Substitutions in a minibinder directed at a GCN5-related N-acetyltransferase

The target is a GCN5-related N-acetyltransferase from Eubacteriales, or possibly one domain of it. Its site combines strands and loops from the N-terminal part of the chain with the end of a later helix and the loop that follows. All structures and outcomes described here are model predictions, not experimental results.

Target sequence: MNIQYVNNSLTAEMLSSFRNTIGWGNTLLAKAEKAVQNTLFSIVAFDNDKAIGIGRLIGDGALIWYIQDVIVLPDYQRKSIGTAIMQQLLDYIRKNSFPNDSTTIGLMSAKGKEPFYQKFGFRMRPNEREGMGMVVDIKTI

Starting sequence of the 71-residue minibinder: MPKRKLTKLEKYELRGAGRSVKNAGKALFKVIAFLAKNPEELAENFEYLQKARKRFVEDLEEFVAVVEKVM

Co-folded model of the target and the binder:
Amino acid sequence: MNIQYVNNSLTAEMLSSFRNTIGWGNTLLAKAEKAVQNTLFSIVAFDNDKAIGIGRLIGDGALIWYIQDVIVLPDYQRKSIGTAIMQQLLDYIRKNSFPNDSTTIGLMSAKGKEPFYQKFGFRMRPNEREGMGMVVDIKTI
Amino acid sequence: MPKRKLTKLEKYELRGAGRSVKNAGKALFKVIAFLAKNPEELAENFEYLQKARKRFVEDLEEFVAVVEKVM
């Protein structure tokens, strides 16, 4: 199996399809297109012509980077593809951050995947100094 | 005038490489515009300007390499 990782190749169609595959529901193509347009960096893993894994970076690229949509298709899991995607996302951040500085990288792990992200140095919250992550779903008119 | 039809993967590679150049160029342009307006910031930000320039040059070279590969 020869997996190729291609920078900035994520499309709206891929994003919508991968999110639907893992049960996050339908994503309107126009919404996925806006998400891709506002993506700082994306990586797609290919088995020949087939996209089989994705990951992307959002945020301001300076004070906060945010990892989103790290998804590997079920048949391709446990083959270190998710690890390779994470390594490339982190490498991009290092190369594109201010020199001699530090930056914040955030994410929200799917339930049960916390150990996967911890191996890259992510710490869980809450802790002694940091509060829990919080979300709200807002319906719009 | 490509000699042959590009594969789907080759089309994604070309699009991705082009997007990379565009993004690196935007970042470089923004830091140049900032420093041109704020010359007192030059010394403290010269290393960052150099990083932005290097990224742009590398991504441009990669785009050309992808074009050569698929021609």

On binder helix 1, K8 rests against target D49, while L9 lies on target F46 and makes a backbone hydrogen bond to D49. Binder Y12 covers target M14 and F46, and binder E13 meets target V6. Binder R19 hydrogen-bonds to the backbone of target N8 and L10, and binder S20 also bonds to N8. On helix 2, E47 contacts target P99 and bonds to N100, Y48 sits against target F98 and P99, and K51 bonds to the backbone of target R94 and S97.

Substitutions always refer to the binder. Each variant is compared with the parent sequence, the best design up to that point.

With L9D, Y48S and K51L in place, predicted binding is much weaker than for the parent sequence. The variant cannot be placed reliably, so its contacts are unknown. Plausibly, aspartate and serine cover the target's phenylalanines poorly, and leucine cannot replace lysine as a hydrogen-bond donor to the target backbone.

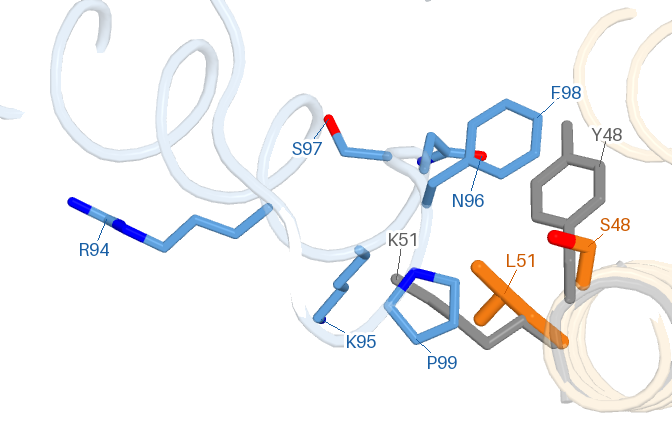
K51L and Y48S overlaid on the parent pose near target R94 to P99, with old side chains gray, new ones orange and target residues blue. Only one of the repeated predictions is pictured each time, with dashes for its possible hydrogen bonds; the description keeps to bonds found in a majority of the models.

In the G16S, A17P, E47I variant, the modelled interaction is greatly weakened, and no dependable pose emerges. Binder G16 and A17 originally skim the target around N7, where proline could distort helix 1. Isoleucine also lacks the group that bonds to target N100.

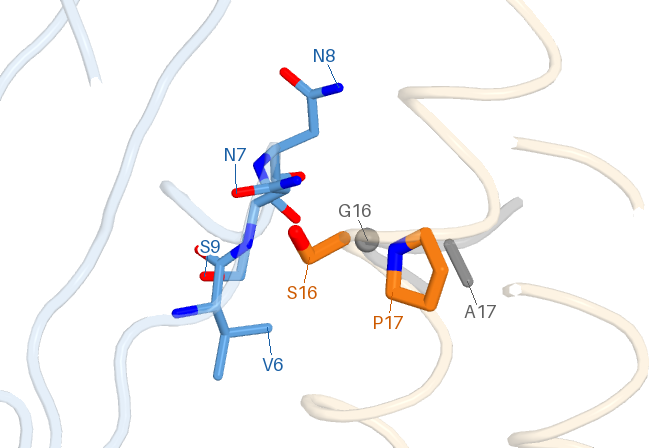
G16S and A17P overlaid on the parent pose beside target V6 to S9.

Introducing L9K, R19T and S20T gives a decline in predicted binding and an uncertain placement. Threonine is probably too short to reach the target backbone as R19 does, and lysine brings charge to a nonpolar contact with target F46.

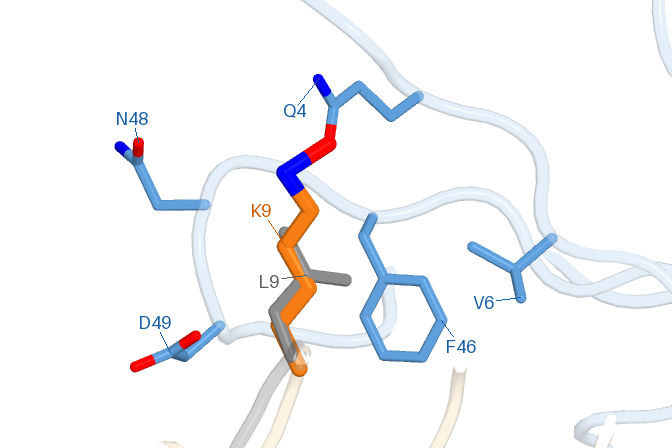
L9K with target Q4, V6, F46, N48 and D49.

If the binder carries K8I, E47D and Y48D, it is expected to bind less strongly. Its pose is unresolved, but adjacent aspartates seem a poor match for the nonpolar rings of target F98 and P99, and K8I removes a positive charge beside target D49.

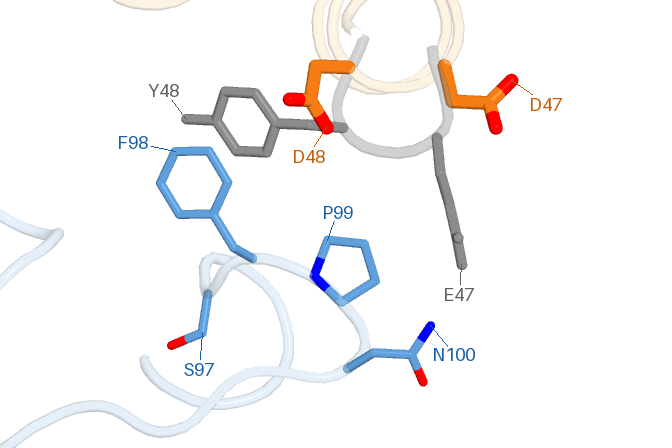
Y48D and E47D with target S97 to N100.

Computationally, the binder carrying T7N, G16N and R19W compares very unfavorably with the parent sequence and has no reliable pose. Binder T7 and G16 make only glancing contacts in the parent, whereas R19 bridges the backbone of target N8 and L10, which a bulky indole is unlikely to do.

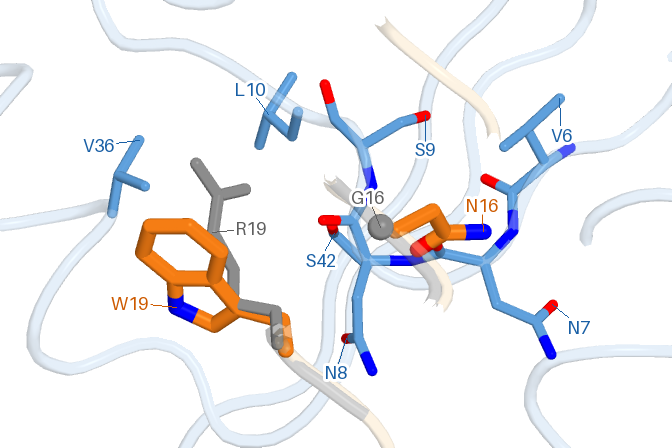
R19W and G16N overlaid on the parent pose near target V6 to L10, V36 and S42.

With A17S, S20N and N23H in place, predicted binding is weaker. The original residues line the target near N7, N8 and L40. Larger side chains may disturb the hydrogen bond from binder S20 to target N8, although the new geometry is too uncertain to tell.

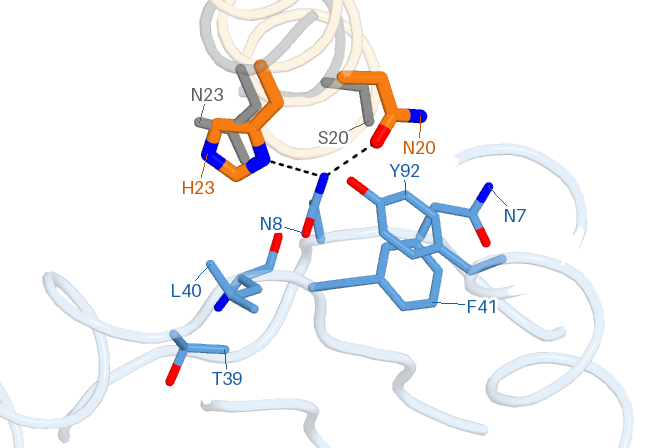
N23H and S20N with target N7, N8, L40 and Y92.

In the L9I, Y12L, Y48N variant, the computed interaction is weakened and the binding mode is undefined. All the replaced residues lie against target F46 or F98, so the loss of aromatic surface and the altered branching at binder position 9 may loosen the fit.

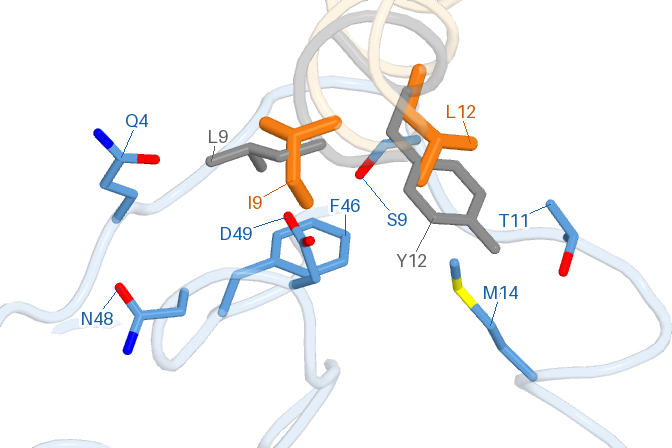
L9I and Y12L with target Q4, T11, M14, F46 and D49.

Introducing L9E, G16E and Y48F produces a steep decline in predicted binding, with no trustworthy pose. One glutamate could be repelled by target D49, and the other could crowd target N7 to S9, where glycine takes little room. The effect of losing the tyrosine hydroxyl cannot be separated from these.

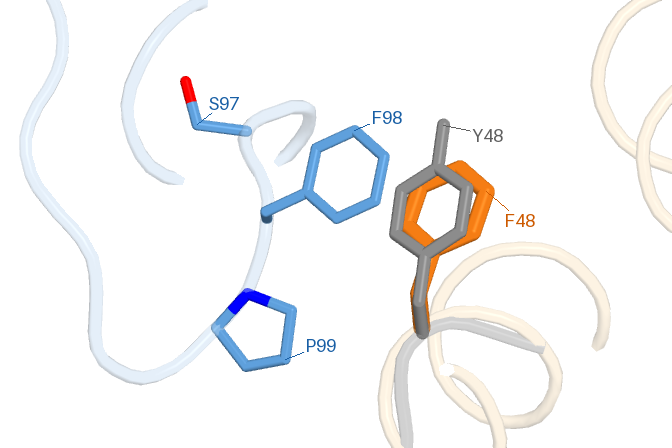
Y48F overlaid on the parent pose beside target S97, F98 and P99.

If the binder is given T7R, L9K and S20T, it is predicted to bind less strongly, and its placement is unclear. Positive charge near target D49 might seem helpful, but any benefit apparently fails to offset changes to the leucine on target F46 and the serine bonded to target N8.

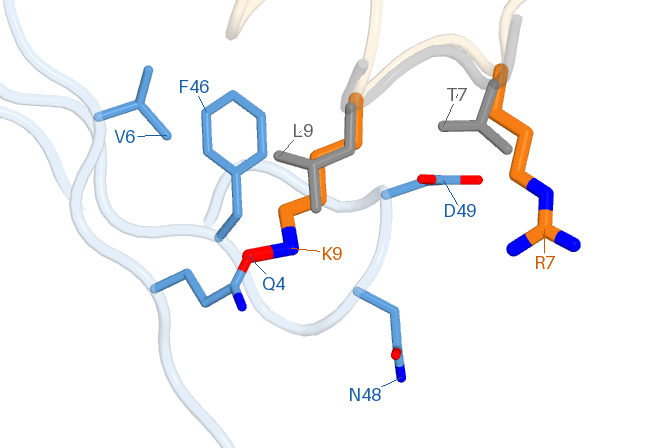
L9K and T7R with target Q4, V6, F46, N48 and D49.

Computationally, the binder carrying Y12R, E13S and E47Q binds far less favorably, without settling into a credible pose. Arginine puts charge where a ring covered target M14 and F46, and serine offers target V6 less surface than glutamate. Either could contribute.

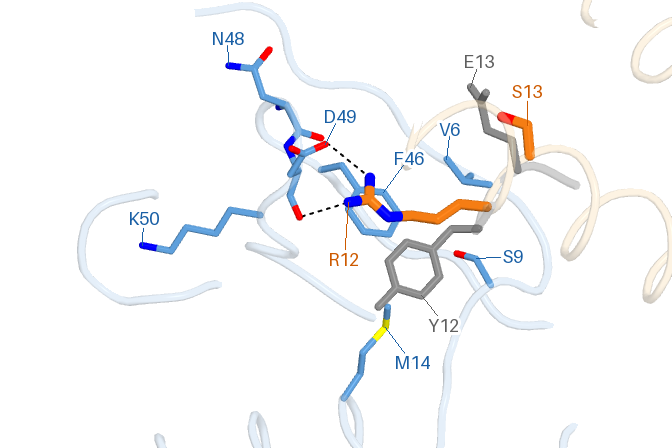
Y12R and E13S with target V6, M14, F46 and D49.

With Y12F, N23Y and E47F in place, modelled binding is weaker and the new contacts cannot be assigned. Phenylalanine cannot keep the side-chain hydrogen bond from binder E47 to target N100, and tyrosine may be too large where binder N23 grazes target N8 and L40.

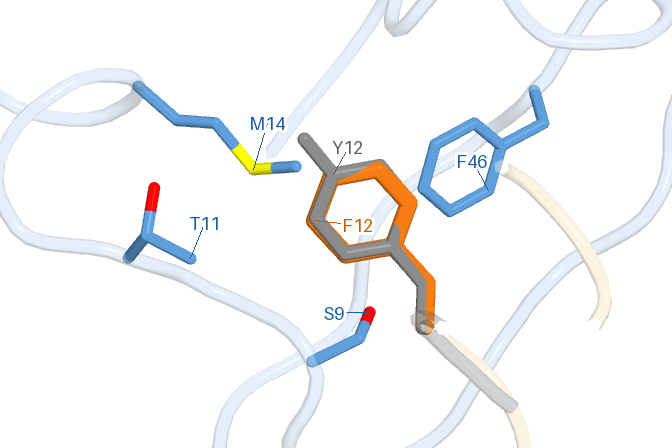
Y12F with target S9, T11, M14 and F46.

In the K8H, Y12M, Y48K variant, the predicted interaction is sharply weakened. No pose is well supported, but both interface tyrosines are gone, and flexible chains probably cover target M14, F46, F98 and P99 less well than flat rings do.

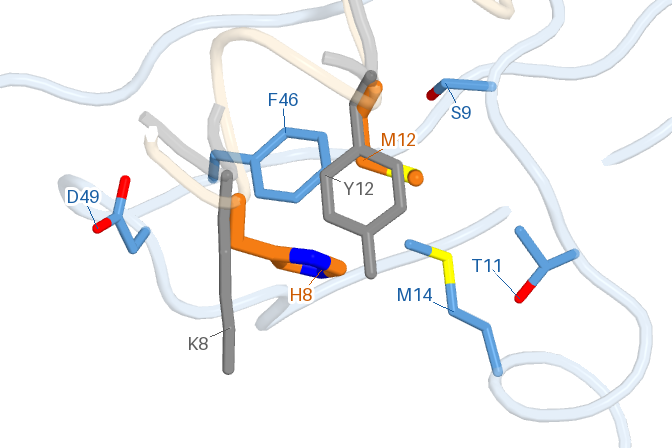
Y12M and K8H with target T11, M14, F46 and D49.

Introducing E47S, K51Y and R55D lowers predicted binding and leaves the pose in doubt. The hydrogen bonds to target N100, R94 and S97 are probably disrupted. Aspartate might attract target K95, which binder R55 only brushes, but there is no net benefit. The starting design remains the parent sequence.

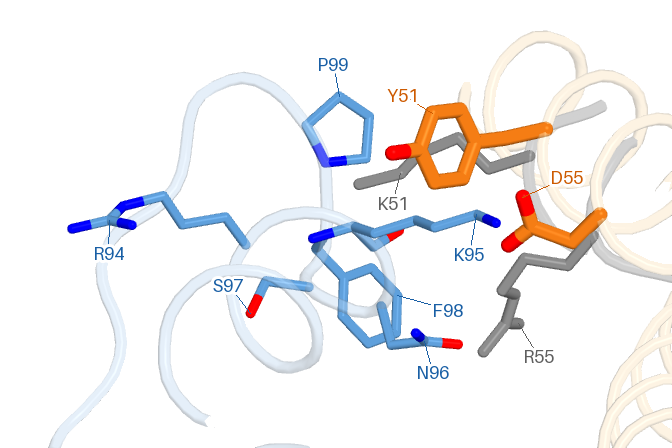
K51Y and R55D with target R94 to P99.

If the binder carries G16Q, E47M and Y48F, it is expected to bind much less strongly, again with no reliable placement. Methionine gives up the polar group facing target N100. Every variant replacing binder G16 has fallen steeply, which suggests that space there is tight, although none changes it alone.

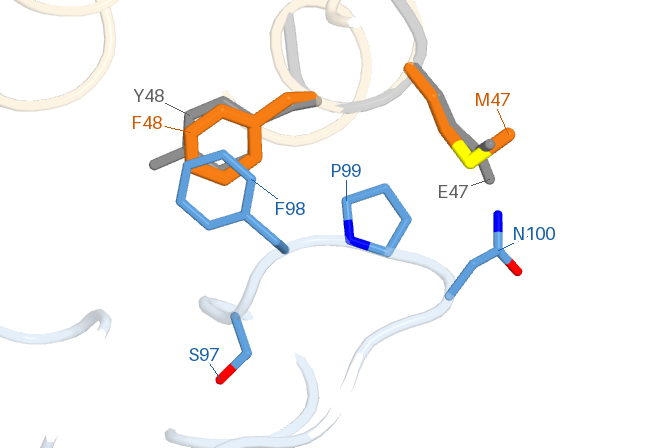
Y48F and E47M overlaid on the parent pose beside target S97 to N100.

Computationally, the binder carrying R15L, A52V and R55N binds far more favorably and becomes the parent sequence. Binder N55 lies against target K95 and hydrogen-bonds to its backbone, while the unchanged binder E58 gains a salt bridge with that lysine. Removing R55 may relieve repulsion and let these contacts form. Binder L15 lightly touches target N8 and S9 as well as T11, which R15 already grazed, and binder V52 has no persistent contact. The individual contributions are not isolated.

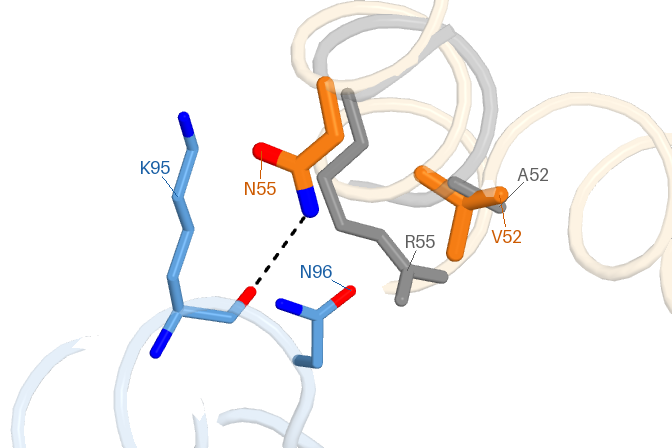
R55N and A52V with target K95 and N96.

With P2F, A43E and E44Q in place, predicted binding is stronger, and all three are carried forward. None of these positions, in the N-terminal loop and helix 2, holds a steady contact with the target before or after, so the contacts do not explain the gain.

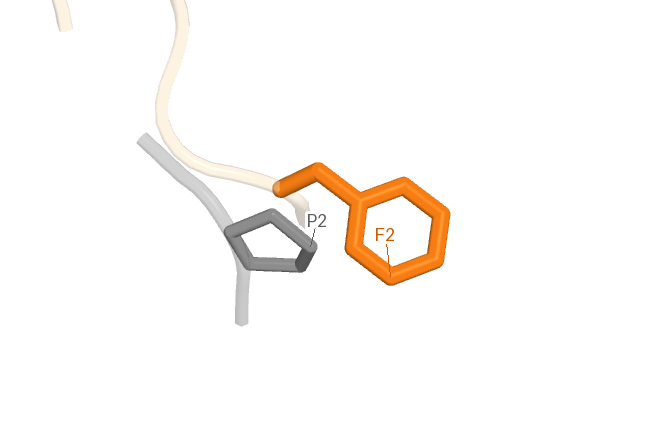
P2F with the old binder overlaid on the new pose and no target residue close enough to draw.

In the E13Q, A27I, F29M variant, the modelled interaction is strengthened, making this the parent sequence. Binder Q13 keeps the contact with target V6, binder I27 just reaches target Y92 and N96, and binder M29 makes no lasting contact. A neutral side chain may suit the nonpolar valine better, and isoleucine may fill space that alanine leaves open.

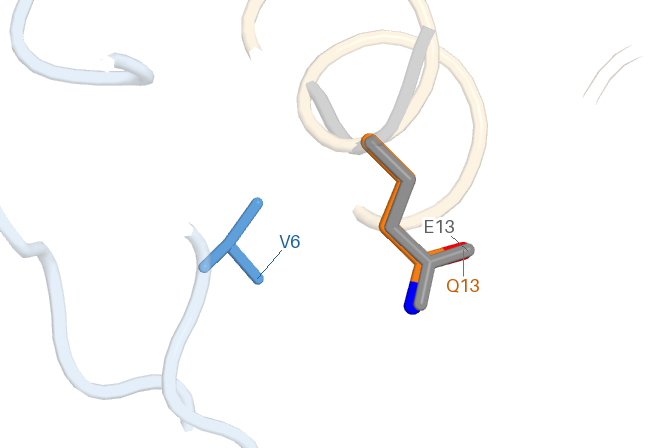
E13Q with target V6.

Introducing Q13H, I27V and E58W gives a decline in predicted binding, so the parent sequence is kept. Histidine still meets target V6, but valine loses the light contacts of I27, and tryptophan trades the salt bridge with target K95 for a faint touch. Binder K8 also loses a backbone hydrogen bond to target D49, and binder Y12 its contact with target T11. A new hydrogen bond from binder N55 to target N96 apparently does not compensate.

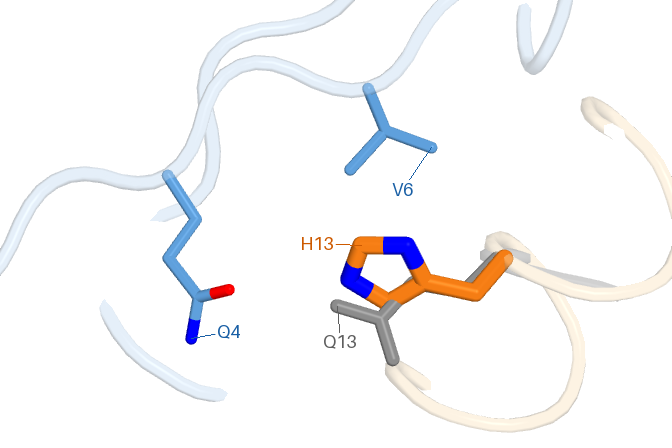
Q13H with target Q4 and V6.

If the binder is given L9F, I27L and Y48F, it is predicted to bind less strongly, and these substitutions are dropped. Binder F9 keeps its backbone bond and its contacts with target Q4 and F46, but leans on target V6 and D49 in place of N48. Binder F48 adds target S97, while binder L27 loses touch with target Y92 and N96. Broader contact is thus no guarantee of improvement, and the contacts do not single out a cause.

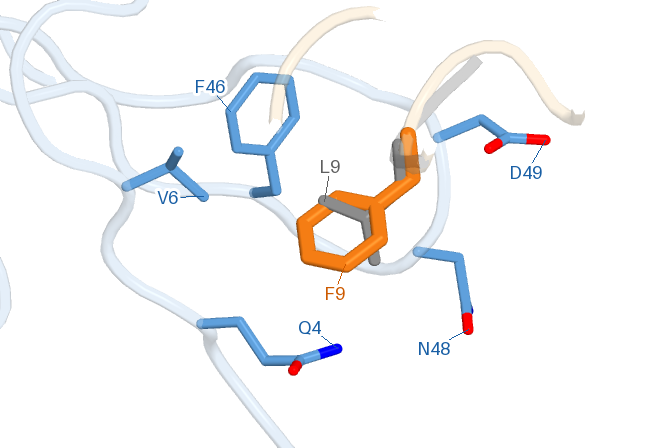
L9F with target Q4, V6, F46, N48 and D49.

The best design overall carries P2F, E13Q, R15L, A27I, F29M, A43E, E44Q, A52V and R55N. Its interface is modelled with confidence, and it is predicted to bind far better than the starting design.

Final sequence: MFKRKLTKLEKYQLLGAGRSVKNAGKILMKVIAFLAKNPEELEQNFEYLQKVRKNFVEDLEEFVAVVEKVM

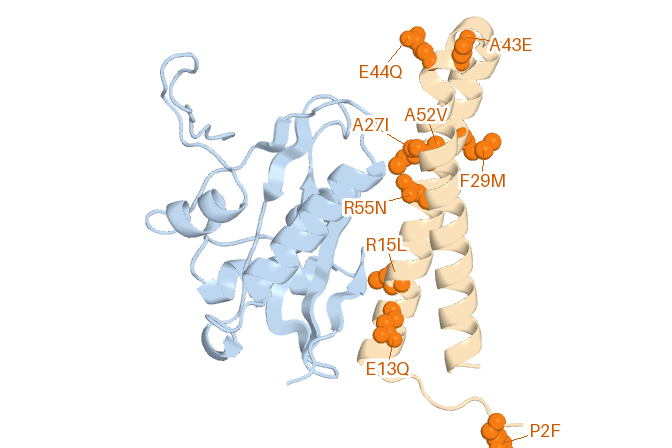
The final complex, with the target pale blue, the binder pale orange and side chains that differ from the start as orange spheres.

The predictions favor a binder that covers two nonpolar patches and hydrogen-bonds to the nearby target backbone, although each positional preference is inferred from combined substitutions. On helix 1, they favor L9 and Y12 over target F46 and its neighbors, K8 beside target D49, and a neutral Q13 against target V6. Glycine at binder position 16 appears to allow a close approach, with R19 and S20 supplying hydrogen bonds around target N8. Binder L15 and I27 add light nonpolar contacts.

On helix 2, the predictions favor Y48 on target F98 and P99, E47 bonded to target N100, and the long donor K51 reaching the backbone of target R94 and S97. Target K95 is best served by a neutral amide at binder position 55 and an acidic side chain at 58. They argue against charge or altered shape at binder position 9, any enlargement of G16, proline within helix 1, replacement of either interface tyrosine even by phenylalanine, and replacement of the polar side chains of R19, S20, E47, K51 or E58.